The binder covers a mostly helical surface on an Arc-like DNA binding domain-containing protein from Chloroflexota, along with the loop at that target's C-terminus. The surface mixes aromatic and aliphatic side chains with charged ones, and the 74-residue minibinder meets it mainly through its first and third helices.

Target sequence: MSVQVTLTLPDKLRERAQRWANLTHRELPEALTDMLEIVLTPAHTAPNLDKPISAMLDHEVLALSRLQMPHEQGQQMGELLVKQREGELEESERPELLALMQVYERLWIRQSEALAEAVRRGLREPLEP

Starting binder: NDDDDAVKVFEVLLKAFMKVIEAIGEGKGYAKAKKILKDVKEYIESLDVSEEERERGKEFVDRLLKIVELMKPQ

Predicted complex (target, then binder):
């Protein structure tokens, strides 16, 4: 089932979306739909996915259990946390810090769930007492 | 403000999670992972943050505790 939605775009957003559409050889509505799928599906919160862990193959569960924040994002998080602690975080940096915090928290849950599923499947040993 | 409180809670959770993952990765044990998480939950109770952020932090720890329970020894 599909739904039609009408949007009024601020000029700056329209210009950025149009540049994206041009670069990808798409019409603006198609480019916007692609962007929304990227933002509104698991890719928006890191590669840690809407896919139920129970539906993953064994090697996918093990890979997710070892998932780490990409190096660049991890360094960025650390720098922003230092700035926050020292009172040097700019207002323009605050949304980024908050978004990265949400990504980290979600990644931790997904990684932990994958570890538990690996134990359930017998792919790794239970924790020692 | 609420954003500052969110960062305070996040840093506590970050340190806790790193210790839990290290313990799990080294095969240390179920009791140690639970103790870390329970101690963190008590520490969050004592933080000078808004009630909303304190409850959010405790809920996150509770989710991790439930997950660790699924990994307990047979």
């Amino acid at each position: 089932m599909s739904v039609q939605v009408t949007l009024t775009l601020p000029d700056k957003l329209r210009e950025r979306a149009q540049r994206w559409a041009n670069l990808t050889h798409r019409e603006l509505p198609e480019a916007l739909t692609d962007m929304l799928e990227i933002v509104l599906t698991p890719a928006h919160t890191a590669p840690n996915l809407d896919k139920p862990i129970s539906a993953m193959l064994d090697h996918e569960v093990l890979a997710l259990s070892r998932l780490q924040m990409p190096h660049e994002q991890g360094q960025q998080m650390g720098e922003l946390l230092v700035k926050q602690r020292e009172g040097e975080l700019e207002e323009s940096e605050r949304p980024e810090l908050l978004a990265l915090m949400q990504v980290y928290e979600r990644l931790w849950i997904r990684q932990s769930e994958a570890l538990a599923e690996a134990v359930r499947r017998g792919l790794r040993e239970p924790l020692e007492p | 403000n609420d954003d500052d409180d969110a960062v305070k809670v996040f840093e506590v959770l970050l340190k806790a999670f790193m210790k839990v993952i290290e313990a799990i990765g080294e095969g240390k044990g179920y009791a140690k992972a639970k103790k870390i998480l329970k101690d963190v939950k008590e520490y969050i109770e004592s933080l000078d943050v808004s009630e909303e952020e304190r409850e959010r932090g405790k809920e996150f720890v509770d989710r991790l505790l439930k997950i660790v329970e699924l990994m307990k020894p047979q």

All structures here are generated by a model, and the effects on binding are predicted from them, not measured.

## Variant 1: positions 29 and 60

The binder edits are G to Y at position 29 and F to M at position 60. G29, in a loop, grazes target L127, E128 and P129, while F60, on helix 3, rests against target E105, W108 and I109. With this pair, the binder ends up binding worse in the prediction, and the start remains the running best.

Y29 stays marginal, and M60 loses contact with target W108. Losing that aromatic packing may outweigh a new backbone hydrogen bond between binder K28 and target E128, though neither edit is tested alone.

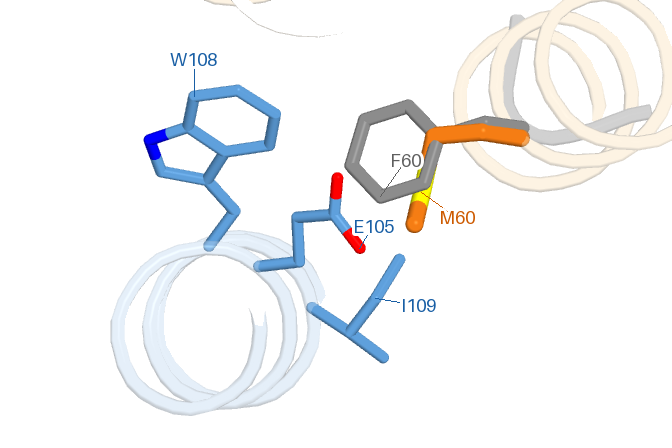
F to M at position 60, with the old side chain gray, the new one orange and target E105, W108 and I109 blue. Here and below, any dashes link polar atoms that lie close in one sampled model; the description keeps to bonds found in a majority of the models.

## Variant 2: positions 28 and 56

Next come K to Y at position 28 and R to Y at position 56. Loop residue K28 brushes target E128 and P129, and R56, on helix 3, forms a salt bridge with target E105. Scoring the pair suggests poorer binding, so both are dropped.

Y28 remains peripheral. Y56 contacts target R19 and hydrogen-bonds to E105, while binder I24 loses its backbone hydrogen bond to target R124. Giving up the charge pair is a plausible part of the cost.

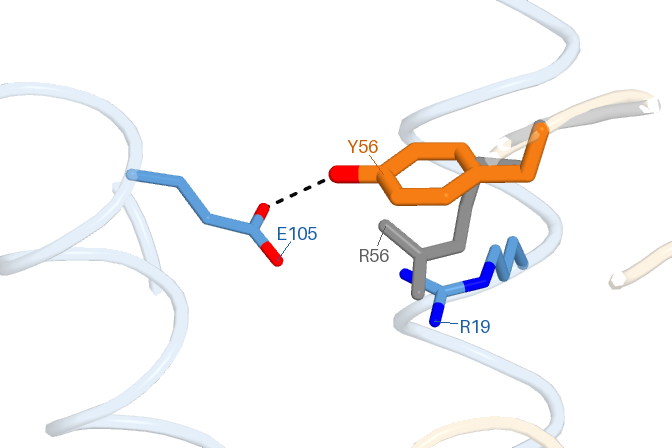
R to Y at position 56 beside target R19 and E105, with the old binder laid onto the new pose.

## Variant 3: positions 14 and 17

On helix 1, the edits are L to M at position 14 and F to Y at position 17. Both original residues lie against target W108. The predicted outcome for engagement of the target is an improvement, and this becomes the running best.

M14 keeps target W108 and also reaches L81. Y17 retains its ring packing while hydrogen-bonding to the backbone of target W108 and to Q111 and S112. The hydroxyl seems well suited to the polar groups around the tryptophan, but this variant alone cannot divide the credit.

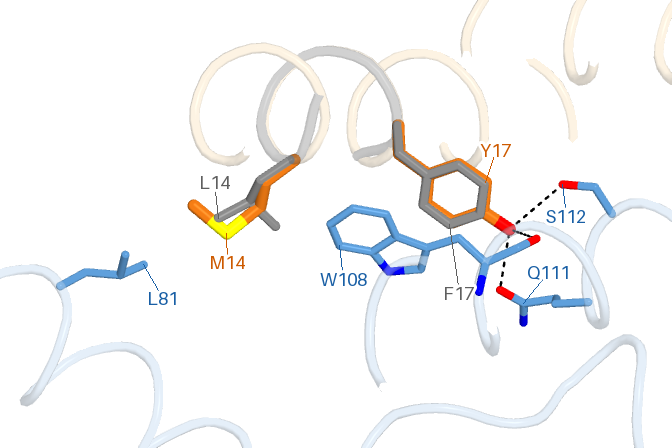
F to Y at position 17 and L to M at position 14, with target L81, W108, Q111 and S112.

## Variant 4: position 24

The edit is I to V at position 24, a helix 1 residue that leans on target L127. Given this edit, the binder will likely bind no differently, and I24 stays.

V24 still touches target L127, adding contact with L115 and a backbone hydrogen bond to R124. Isoleucine makes these same contacts in the starting design, so either branched side chain appears adequate.

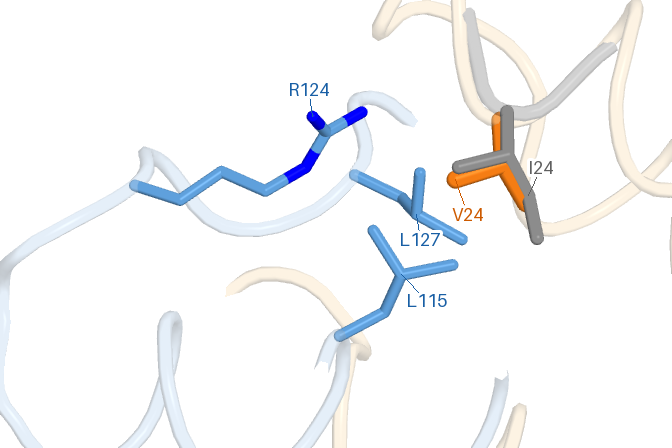
I to V at position 24, with target L115, R124 and L127.

## Variant 5: positions 64 and 70

Helix 3 receives L to E at position 64 and L to I at position 70. L64 sits against target I109, and L70 against target A116. The resulting binder is predicted to be about as tight as the running best, which stands.

E64 hydrogen-bonds to target W108 and S112, and I70 touches target A116 and R120. Nearby, binder F10 and M14 come off target W108 and binder Y17 loses its bond to that residue's backbone, while M14 and Y17 pick up target Y104. The gains and losses may simply cancel.

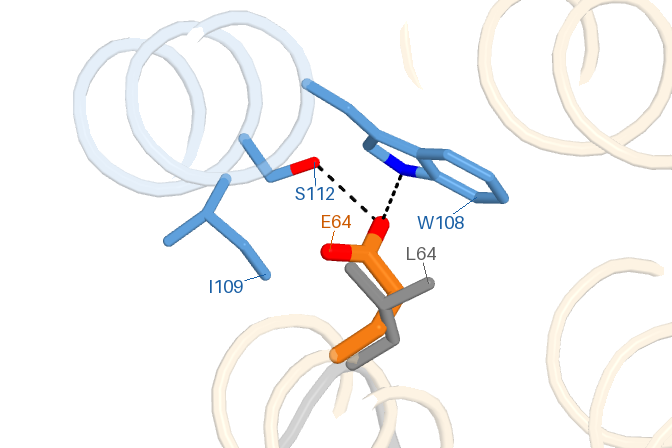
L to E at position 64, with target W108, I109 and S112.

## Variant 6: positions 17 and 63

This variant combines Y to I at position 17 with R to M at position 63. Y17 hydrogen-bonds to target W108, Q111 and S112, and R63, on helix 3, lies along target I109. As for these edits, the modelled binder ends up binding worse, and neither is kept.

I17 still touches target W108, and M63 contacts target H44 and I109. Isoleucine's side chain cannot hydrogen-bond, which is a likely cost, although removing the arginine could also contribute.

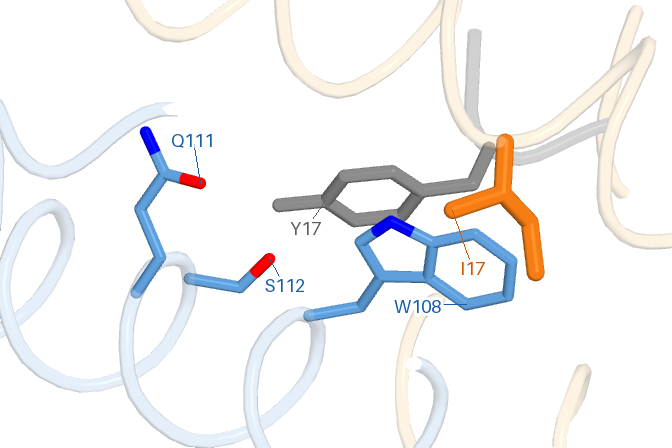
Y to I at position 17, with target W108, Q111 and S112.

## Variant 7: position 17

Y to Q at position 17 replaces the same tyrosine, with its ring on target W108 and its hydrogen bonds nearby. Scoring this edit suggests essentially unchanged binding, so Y17 remains.

Q17 touches target Y104 and W108 and hydrogen-bonds to Y104. Binder V20 and L64 take up packing on target W108 as binder F10 and M14 let go. A ring at position 17 therefore seems dispensable if the side chain can both pack and find a polar partner.

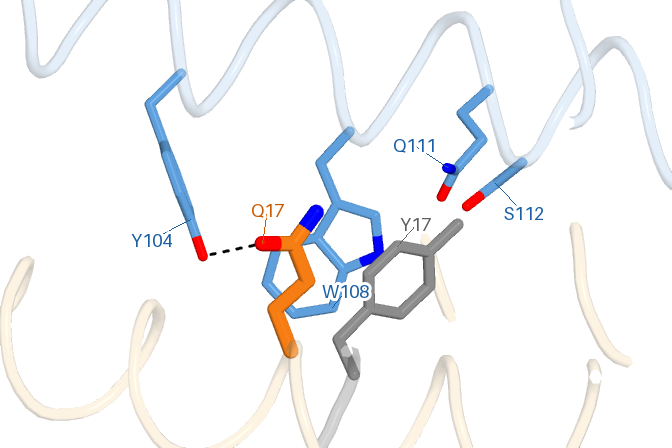
Y to Q at position 17, with target Y104, W108, Q111 and S112.

## Variant 8: position 67

The edit is I to L at position 67, where helix 3 meets target S112 and E113. The computed outcome for engagement is no real change, and I67 is retained.

L67 touches the same residues, as one might expect of an equally large hydrophobic group. Binder P73 loses contact with target L127 at no evident cost.

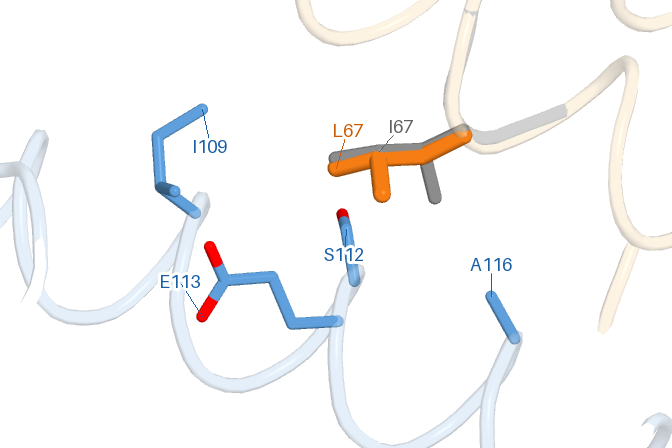
I to L at position 67, with target I109, S112, E113 and A116.

## Variant 9: positions 4 and 74

Here the edits are D to S at position 4 and Q to M at position 74. D4, early in helix 1, hydrogen-bonds to target Q84 and pairs with R94, while the binder's terminal Q74 skims target P126. With these edits, the binder will likely bind much as before, and neither is adopted.

S4 only grazes target Q84, and M74 finds no lasting partner. The aspartate's interactions may be worth little because water competes for them at the interface edge.

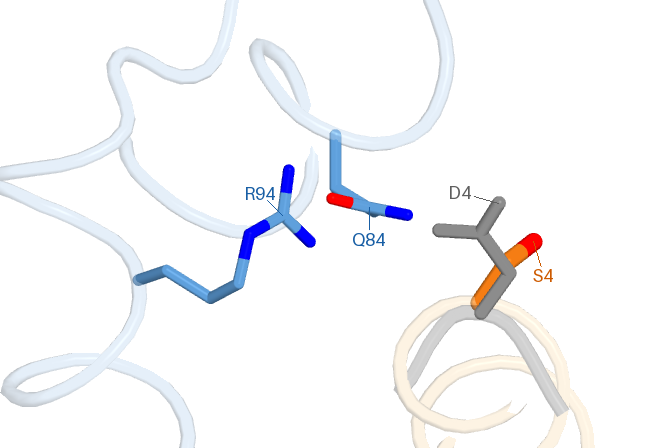
D to S at position 4, with target Q84 and R94.

## Variant 10: positions 10 and 27

The edits are F to L at position 10 and G to L at position 27. F10, on helix 1, nestles among target M77, L81, M101, Y104, E105 and W108, and loop residue G27 lightly touches target E128. The resulting binder is predicted to be far looser than the running best and is discarded.

L10 no longer reaches target M77, L81 or W108, while L27 settles against target E128. Binder Y17 also loses its hydrogen bonds to target W108 and S112. Leucine probably underfills the pocket, though replacing a flexible loop glycine may do damage too.

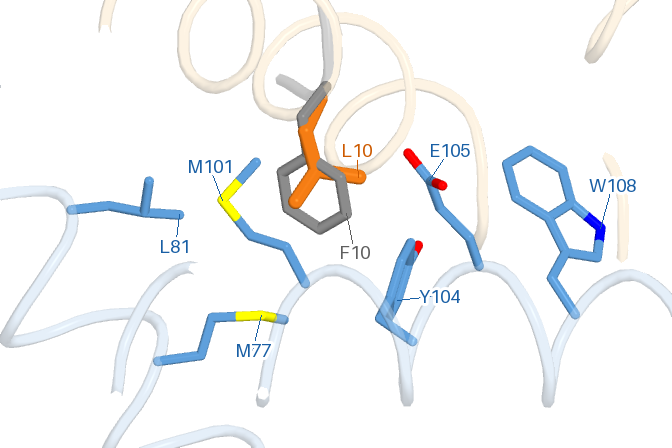
F to L at position 10, with target M77, L81, M101, Y104, E105 and W108.

## Variant 11: position 32

K to A at position 32 shortens a helix 2 residue with no persistent target contact. As for this edit, the binder ends up with about the same predicted binding, and K32 stays.

A32 does not engage the target either, which probably explains the indifference.

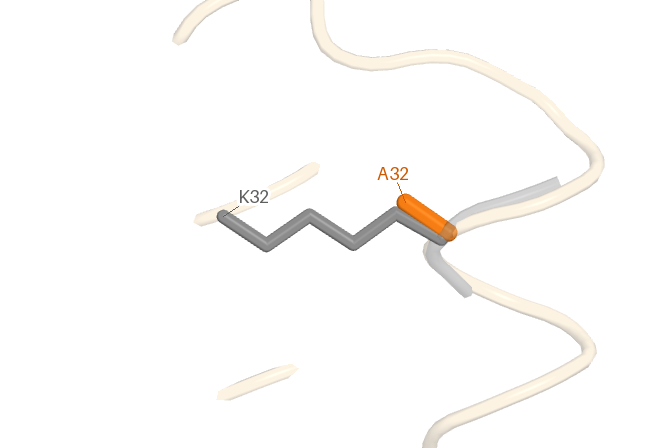
K to A at position 32, with no target residue close enough to draw.

## Variant 12: position 4

D to N at position 4 removes the charge from the residue that bonds to target Q84 and R94. Scoring it suggests binding is about unchanged, and D4 is kept.

N4 holds the hydrogen bond to target Q84 without the salt bridge. As with serine, the implication is that this charge pair contributes little.

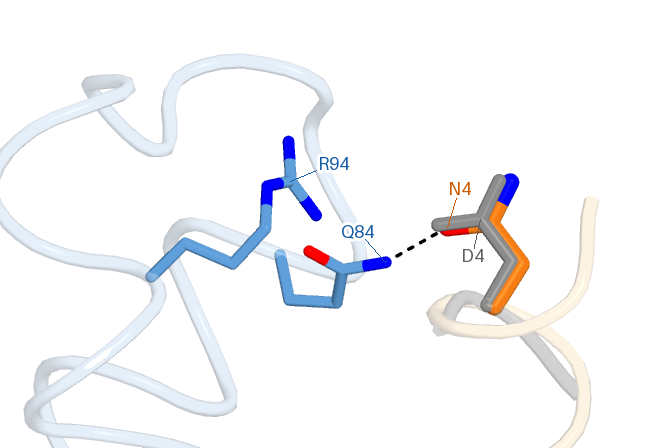
D to N at position 4, with target Q84 and R94.

## Variant 13: position 7

The edit is V to I at position 7, where helix 1 rests on target Q84 and M101. The expected outcome for engagement is no appreciable change, leaving V7 in place.

I7 keeps those contacts and extends to target L97. An extra methyl group perhaps buries too little surface to matter.

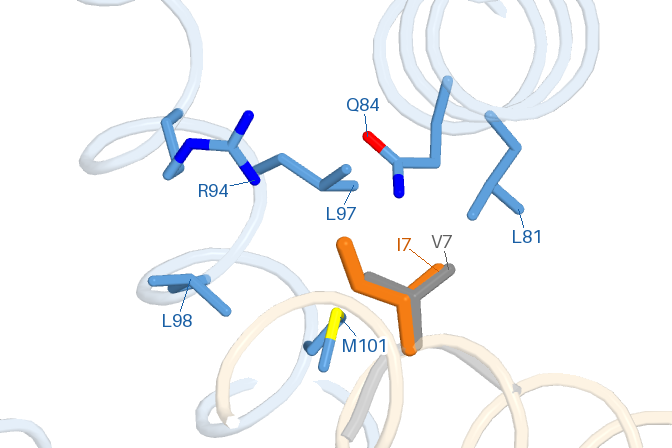
V to I at position 7, with nearby target residues including Q84, L97 and M101.

## Variant 14: position 14

M to L at position 14 restores the starting residue where methionine touches target L81 and W108. Given leucine again, the binder will likely bind about equally well, so M14 carries on.

L14 keeps target W108 and gives up L81. This design differs from the start only by Y17, which points to the tyrosine as the main source of the predicted gain in variant 3.

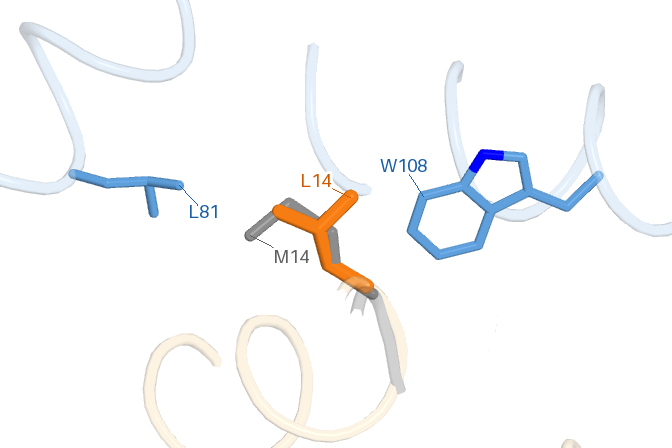
M to L at position 14, with target L81 and W108.

## Variant 15: positions 13 and 74

Under evaluation are L to E at position 13 and Q to W at position 74. L13, on helix 1, makes glancing contact with target E105 and W108, as binder Q74 does with target P126. The result is a far looser predicted binder than the running best, and both edits are dropped.

W74 lies on target P126, but binder E13 puts a negative charge close to target E105. Binder E11, Y17 and F60 lose interactions with target L81, S112 and E105, respectively. Repulsion that unsettles the neighbouring interface is the likelier explanation, although the edits are not separated.

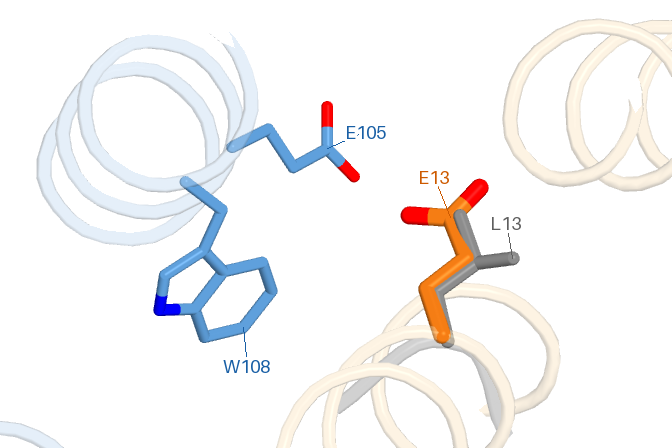
L to E at position 13, with target E105 and W108.

## Variant 16: position 28

K to L at position 28 alters the loop lysine at the fringe of target E128 and P129. With this edit, the modelled binder ends up binding about as well as before, and K28 remains.

L28 only brushes target P129. The lysine makes no salt bridge here, so there is presumably little to lose.

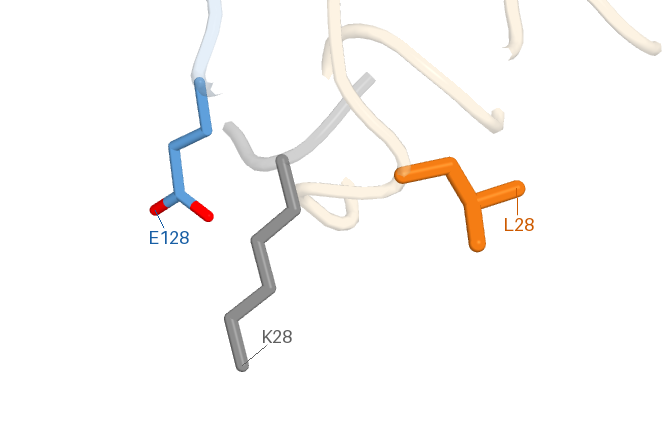
K to L at position 28, with target E128.

## Variant 17: position 73

The edit is P to R at position 73, in the binder's tail, where proline lies against target L127 and P129. Scoring it suggests better binding, and the variant becomes the running best.

R73 forms salt bridges with target E125 and E128, lies along P126 and E128, and makes a backbone-to-backbone hydrogen bond with L127. Binder L70 loses contact with target A116. Arginine brings a positive charge to an acidic loop and has the backbone NH that proline lacks, and either may help.

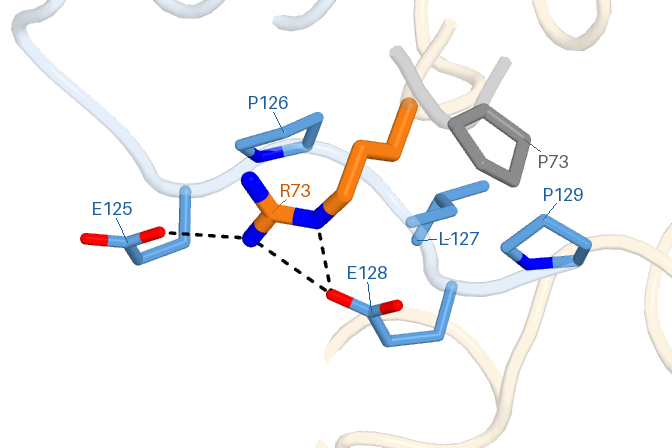
P to R at position 73, with target E125, P126, L127, E128 and P129.

## The final design and its interface

The overall best is variant 17, carrying L to M at position 14, F to Y at position 17 and P to R at position 73. It is predicted to bind far better than the start, with a confidently modelled interface.

Final binder: NDDDDAVKVFEVLMKAYMKVIEAIGEGKGYAKAKKILKDVKEYIESLDVSEEERERGKEFVDRLLKIVELMKRQ

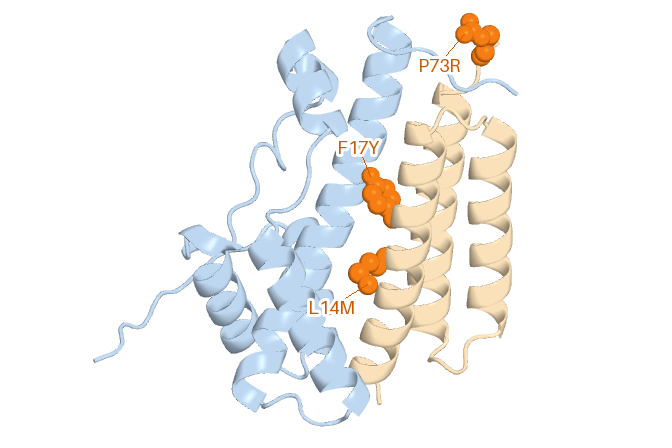
The whole final complex, with the target pale blue, the binder pale orange and side chains that differ from the start as orange spheres.

The predictions favor a hydrophobic core around target W108, with phenylalanine at binder positions 10 and 60, although the evidence for each comes from paired edits. At position 17 they favor a side chain that packs and hydrogen-bonds, with tyrosine and glutamine doing about equally well. Arginine appears to suit position 56, opposite target E105, and more clearly suits position 73, beside target E125 and E128. Binder Y30 and M71 also hold the target's terminal loop through packing and backbone hydrogen bonds, but are never varied.

Conservative swaps at binder positions 7, 14, 24 and 67 leave predicted binding about the same, as does removing the charge at 4, 28 or 32. The changes to avoid, judging from the paired variants that fare worse, are aliphatic replacements for the core aromatics, loss of the positive charge facing target E105, and an acidic side chain next to that glutamate.